The target is UPF0102 protein A2Y33_03035, from unclassified Spirochaetota.

Target sequence: MAKSNKAFGDYGEDIAGRYLEGLGYRLLAKNYRNRYGEIDLILLDNGVLVLAEVKIRRNPDDAGLEDTISMTKIKKILKCAEIYLEGNVVEFKEMRIDAVLVLEGSGAQRINHIKDIY

Starting binder: MREPRPVTDEEARRFRARINAVYDRRLGPGAEDEIRELFALLDDLIEEVGDEDYPAIVKFRIRLRLLLRRARRR

Co-folded model of the target and the binder:
Amino acid sequence: MAKSNKAFGDYGEDIAGRYLEGLGYRLLAKNYRNRYGEIDLILLDNGVLVLAEVKIRRNPDDAGLEDTISMTKIKKILKCAEIYLEGNVVEFKEMRIDAVLVLEGSGAQRINHIKDIY
Amino acid sequence: MREPRPVTDEEARRFRARINAVYDRRLGPGAEDEIRELFALLDDLIEEVGDEDYPAIVKFRIRLRLLLRRARRR
Repeated sequence: MAKSNKAFGDYGEDIAGRYLEGLGYRLLAKNYRNRYGEIDLILLDNGVLVLAEVKIRRNPDDAGLEDTISMTKIKKILKCAEIYLEGNVVEFKEMRIDAVLVLEGSGAQRINHIKDIY
Repeated sequence: MREPRPVTDEEARRFRARINAVYDRRLGPGAEDEIRELFALLDDLIEEVGDEDYPAIVKFRIRLRLLLRRARRR
């Protein structure tokens, strides 16, 4: 399937969002952006604020999700989240950053959800 | 080049417990002073920690900022 990078990324975020909602997470925002960066998904998991970074790949041989999430990106996500929380009332006691890798292999879709990568 | 200071699991648990205690006390008297003390400790740590520990310190700071806002509401 030949999609633009943006359309393919949006598709992956839709898959990840539905997966996490299926686990009982409450989706608060999708594709949140401000002057500091962007957060693919913002969710609430039983009192924990979850900031999810989503990657979608066609080939499982591509680099691992942890290898592609830089400290620079993590810092941007956290700054972006701080602004989100100034404008949105959310009750939580803890926060974490998760990675969700969506693998679209030749016949099966797989999701690798890695909790608390930072 | 200076070696970054690690944050032990015990130190992280202590920070988390102190922040949770402020939250659980419903931001009563003395909460703002405790929050300010925690900010000072975390600000010192940010100057010393490496990349592995930096996100944890920032997450604690984010929680403290929100608690401070709530403590200052009338």

All structures and binding outcomes here are computed rather than measured.

Trial 1. With the starting binder as the reference, would the swap R63Y in helix 3 hurt its grip on the target?

Result: Yes, it is predicted to weaken binding. The binder's R63 forms a salt bridge with target E94, lies against K93 and hydrogen-bonds to that residue's backbone. Tyrosine lacks arginine's charge, but the variant cannot be placed reliably on the target, so its contacts are unknown.

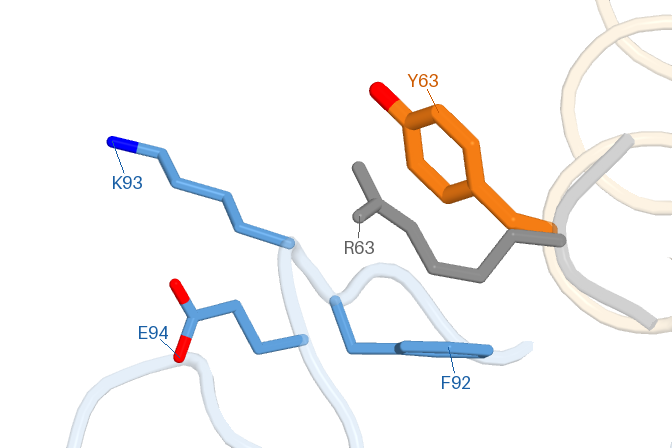
R63Y near target F92, K93 and E94, with the old side chain gray, the new one orange and target residues blue. The close-ups each come from a single predicted structure, whose polar contacts are dashed; the description keeps to bonds found in a majority of the models.

Trial 2. Would P55S, also in helix 3, tighten or loosen the grip?

Result: Loosen it, the model predicts. The proline rests against target M71, I74 and Y118. Small, polar serine probably suits this hydrophobic patch less well, though the modelled binding position is too uncertain to confirm that.

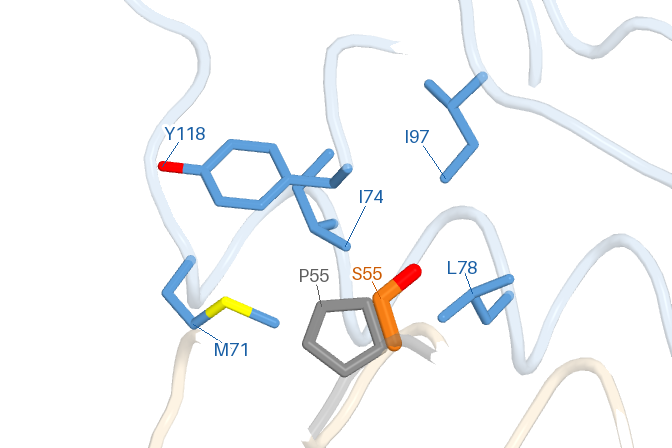
P55S with target M71, I74, L78, I97 and Y118.

Trial 3. In which direction does V58A, in helix 3, move binding?

Result: Upward: predicted binding improves, and this variant becomes the reference. Valine sits against target L78, whereas alanine only grazes it, so added contact is not the explanation. Alanine favors helices more than valine does, and its smaller size may let the helix settle more comfortably against the target.

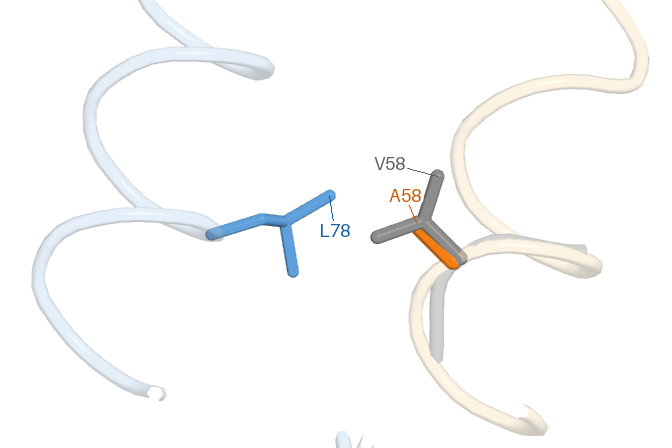
V58A beside target L78.

Trial 4. Is D24E, in helix 1, worse at binding than the reference?

Result: Yes, it is computed to be worse. The aspartate forms a salt bridge with target K93, while glutamate finds no lasting partner. Both are negative, so the extra methylene presumably leaves the charge poorly placed.

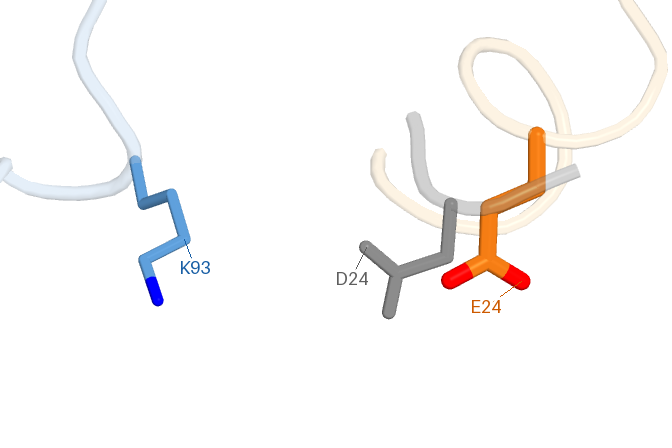
D24E beside target K93.

Trial 5. What would you anticipate from R63Y now that the binder carries A58?

Result: A decline in predicted binding. The tyrosine leans on target F92, giving up arginine's salt bridge with E94 and its backbone hydrogen bond and packing with K93. An aromatic contact apparently does not make up for losing a flexible, charged side chain here.

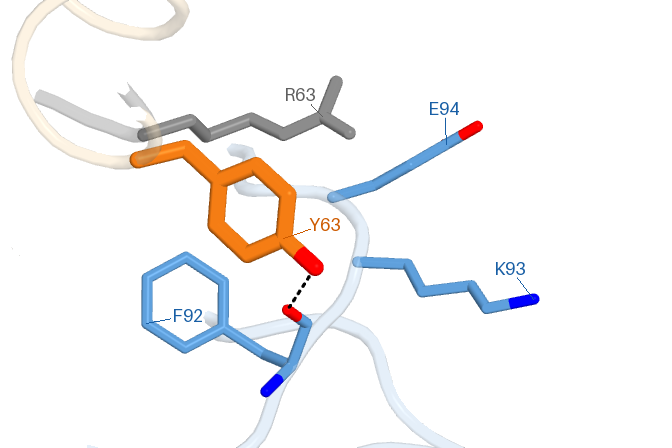
R63Y in the A58 background, with target F92, K93 and E94.

Trial 6. If L66M is made in helix 3, does the binder lose grip?

Result: No, its grip is expected to tighten, and M66 joins A58 in the reference. Methionine meets the same target residues as leucine, L85 and F92. Elsewhere, the binder's K59 gains a salt bridge with target D116, and its R63 now lies against E94. An unbranched, flexible side chain may fit the hydrophobic surface in a way that seats the whole helix better.

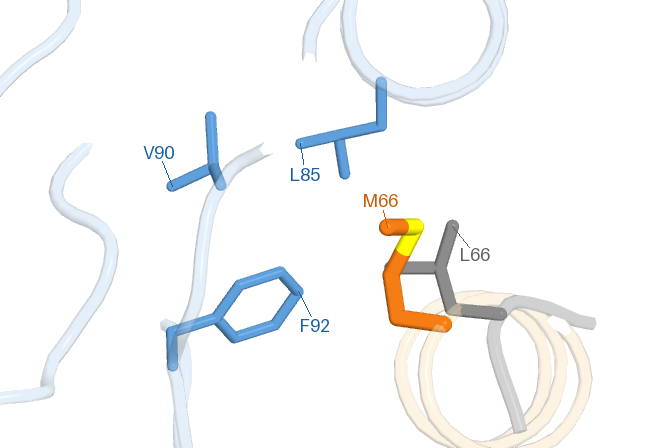
L66M with target L85, V90 and F92.

Trial 7. Would N20H, in helix 1, hurt the binder's hold on the target?

Result: Yes, it greatly weakens predicted binding. Asparagine lies against target K93, while histidine only brushes E94. The binder's Y23 also loses contact with target F92, and its R63 with M95. The bulkier ring may disturb how helices 1 and 3 meet the target together.

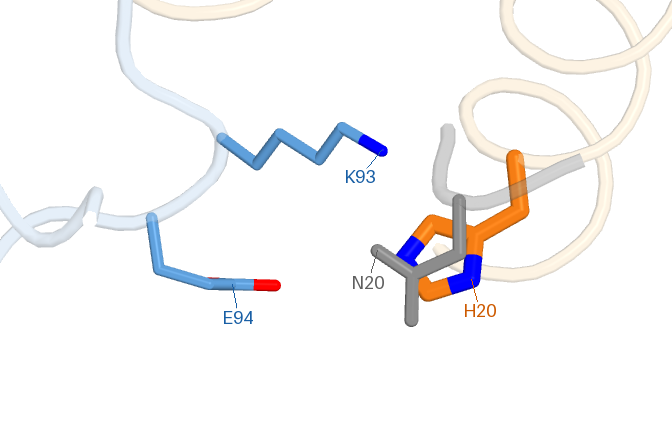
N20H near target K93 and E94.

Trial 8. Would Y23F, in helix 1, tighten or loosen the grip?

Result: Loosen it, by a large predicted margin. Tyrosine nestles against target F92 and K93, but phenylalanine hardly reaches either. The salt bridge from binder D24 to target K93 disappears, although binder R69 gains a hydrogen bond to the backbone of target E86. The swap removes only a hydroxyl, which may help hold the ring in place.

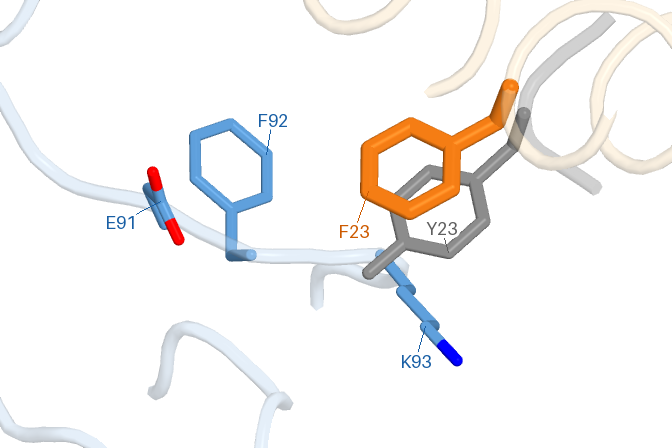
Y23F with target E91, F92 and K93.

Trial 9. Which way does binding move with R63F?

Result: Downward: modelled binding deteriorates sharply. Phenylalanine touches target F92, K93 and E94, but cannot reproduce arginine's salt bridge or hydrogen bond. The binder's A58 gains contact with target L78, while its Y23, D24 and P55 lose their links to F92, K93 and I74, respectively. A rigid, uncharged ring seems to unsettle the interface well beyond its own position.

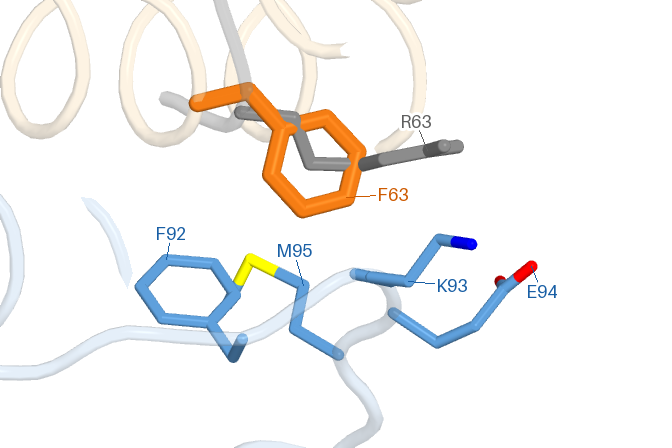
R63F with target F92, K93, E94 and M95.

Trial 10. Is R69K, in helix 3, worse at binding than the reference?

Result: No, they are predicted to be comparable, and the reference keeps R69. Arginine hydrogen-bonds to the backbone of target L85, and lysine to the backbones of L85 and E86. Either positive side chain appears able to serve the carbonyls at the end of this target helix.

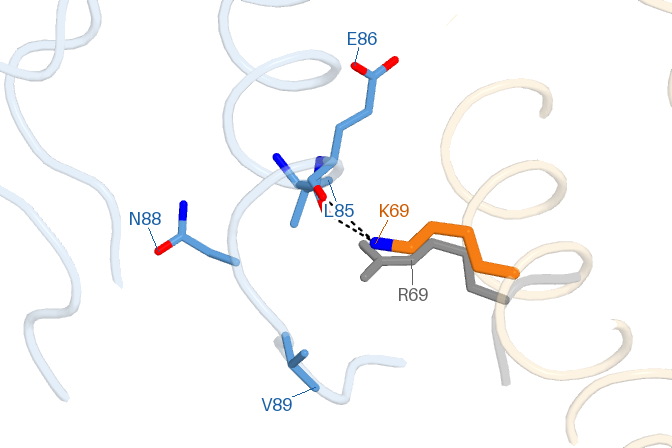
R69K near target L85, E86, N88 and V89.

Trial 11. If you tried R63L, what outcome would you anticipate?

Result: A decline in computed binding. Leucine rests against target F92 and K93, without arginine's polar bonds or its contacts with E94 and M95. The binder's R65 also stops packing against target E82, and its M66 leaves L85. Since a nonaromatic residue fares poorly too, the lost charge may matter more than ring shape.

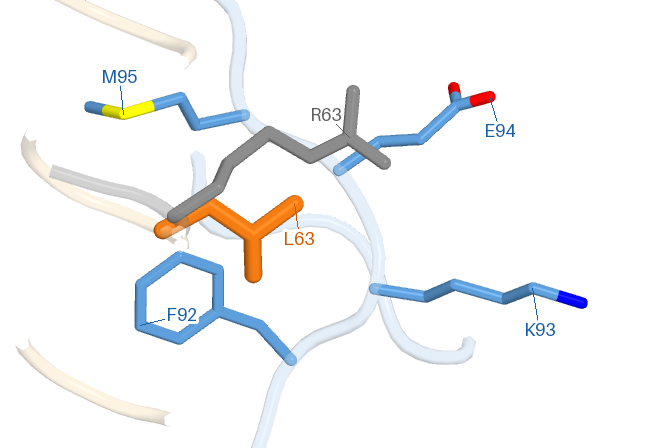
R63L with target F92, K93, E94 and M95.

Trial 12. Would the R63K variant lose grip on the target?

Result: No, its predicted grip tightens, and the reference now carries A58, K63 and M66. Lysine lies against target F92 and retains neither the E94 salt bridge nor the K93 backbone bond, so these cannot be essential. The binder's Y54 and A58 gain contact with target L78, and its R61 with E82. Meanwhile, binder D24 and K59 lose their salt bridges to target K93 and D116, and P55 leaves I74.

Tyrosine, phenylalanine and leucine also touch F92, so that contact alone does not explain the gain. A slender, positive side chain may suit a site near the target's acidic E91 and E94 while letting helix 3 shift toward L78 and E82.

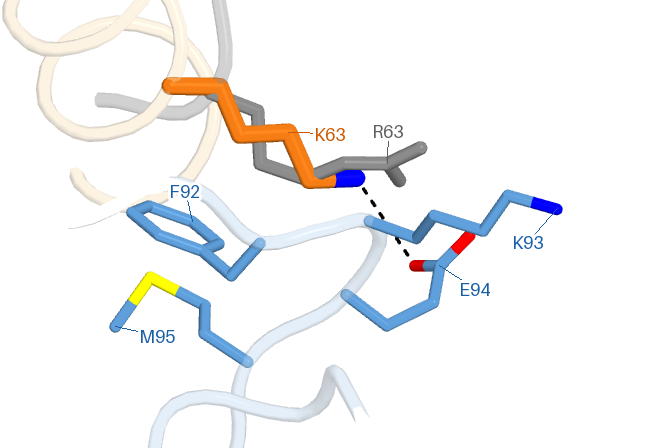
R63K with target F92, K93, E94 and M95.

Trial 13. With K63 in place, would Y23F hurt the grip?

Result: Yes, the model predicts much weaker binding. Tyrosine's contacts with target F92 and K93 vanish, and phenylalanine makes no stable replacement. The binder's Y54 and I62 also lose target L78, and its R61 no longer packs against E82. The hydroxyl seems important in both backgrounds, though no specific hydrogen bond accounts for it.

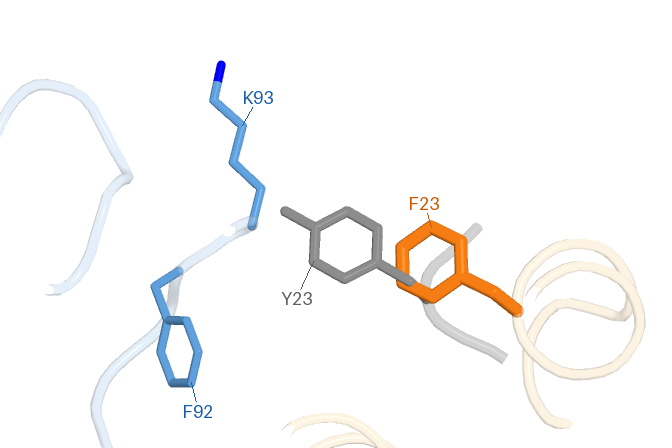
Y23F in the K63 background, with target F92 and K93.

Trial 14. Would N20H tighten or loosen the grip of this same reference?

Result: Loosen it greatly, according to the prediction. Neither asparagine nor histidine holds a persistent target contact here, so direct contacts do not explain the drop. The binder's Y54 and A58 lose target L78 and its R61 loses packing with E82, while P55 regains I74 and M66 regains L85. As in trial 7, histidine may act indirectly by changing how the helices sit.

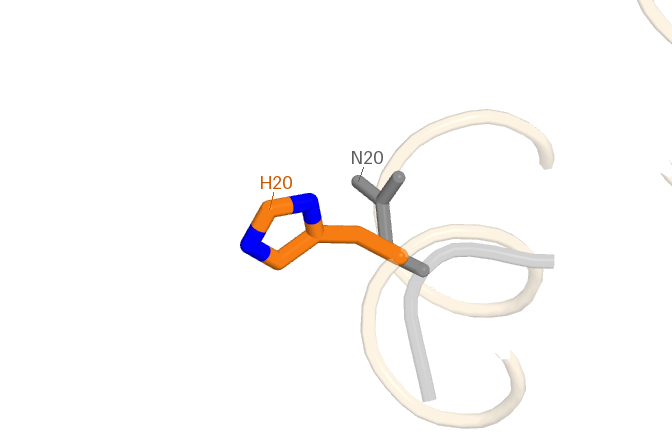
N20H, with no target residue close enough to be drawn.

Trial 15. In which direction does R61K, in helix 3, shift binding?

Result: Downward: predicted binding deteriorates. Arginine lies along target E82 and forms a salt bridge with it, whereas lysine stays out of regular contact. The binder's R65 also loses its packing against E82. With the charge unchanged, arginine's longer reach and broad guanidinium group are the likely difference.

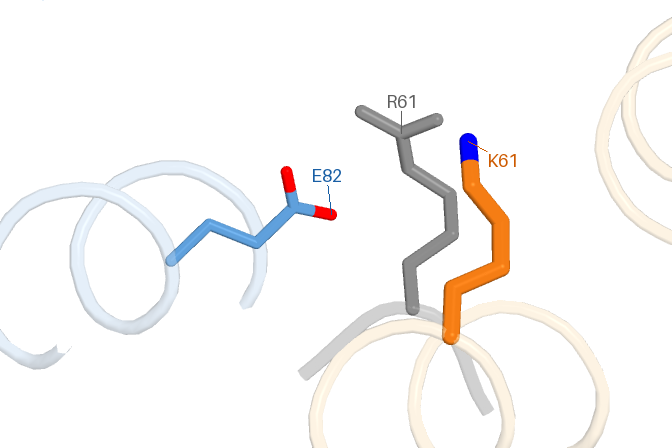
R61K beside target E82.

Trial 16. Is P4K, in the binder's N-terminal loop, worse at binding than the reference?

Result: No, their computed binding is about the same, and P4 stays. Neither residue engages the target in a sustained way, which probably explains why the added charge matters so little.

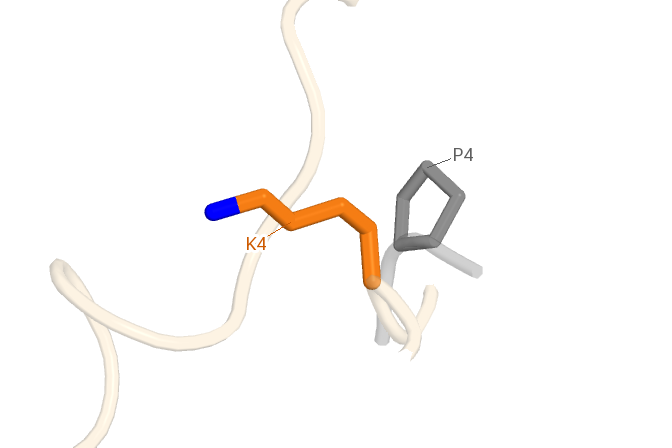
P4K, with no target residue near enough to be shown.

The best design overall is V58A/R63K/L66M. It is predicted to bind far better than the starting binder, and its interface is modelled with confidence.

Final binder: MREPRPVTDEEARRFRARINAVYDRRLGPGAEDEIRELFALLDDLIEEVGDEDYPAIAKFRIKLRMLLRRARRR

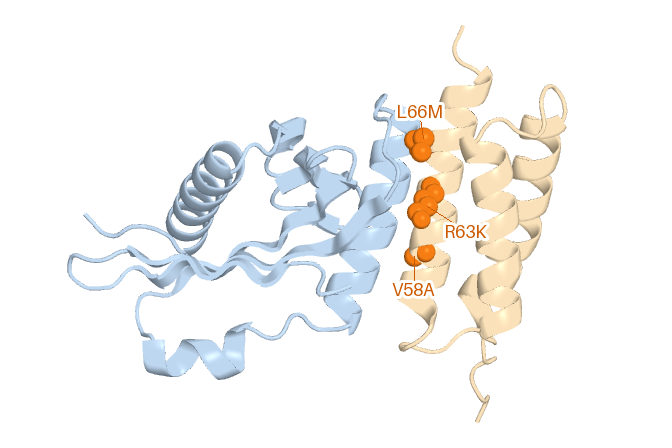
The whole final complex, with the target pale blue, the binder pale orange and the side chains that differ from the start as orange spheres.

What does this target want from a binder?

The predictions favor a helix that lays nonpolar side chains along the target's hydrophobic surface. The binder's P55 covers target M71 and Y118, Y54 and A58 meet L78, I62 spans L78, L85 and M95, and M66 lies against F92. Proline does better than serine at 55, small alanine better than valine at 58, and flexible methionine better than leucine at 66.

Around this core, the models pair opposite charges: binder R61 and R65 with target E82, R65 also with E86, R70 with E91, and D51 with K75. The binder's K59 and R69 hydrogen-bond to the target backbone at Y118 and E86. Of these positions, only 61 and 69 are tested: 61 prefers arginine, while 69 accepts lysine as well. Binder position 63 favors a flexible positive residue, with lysine ahead of arginine.

In helix 1, the predictions favor keeping Y23 against target F92 and K93, along with N20 and D24, even though those two lack lasting target contacts in the final model. They argue against histidine at 20, phenylalanine at 23, glutamate at 24, and aromatic residues or leucine at 63.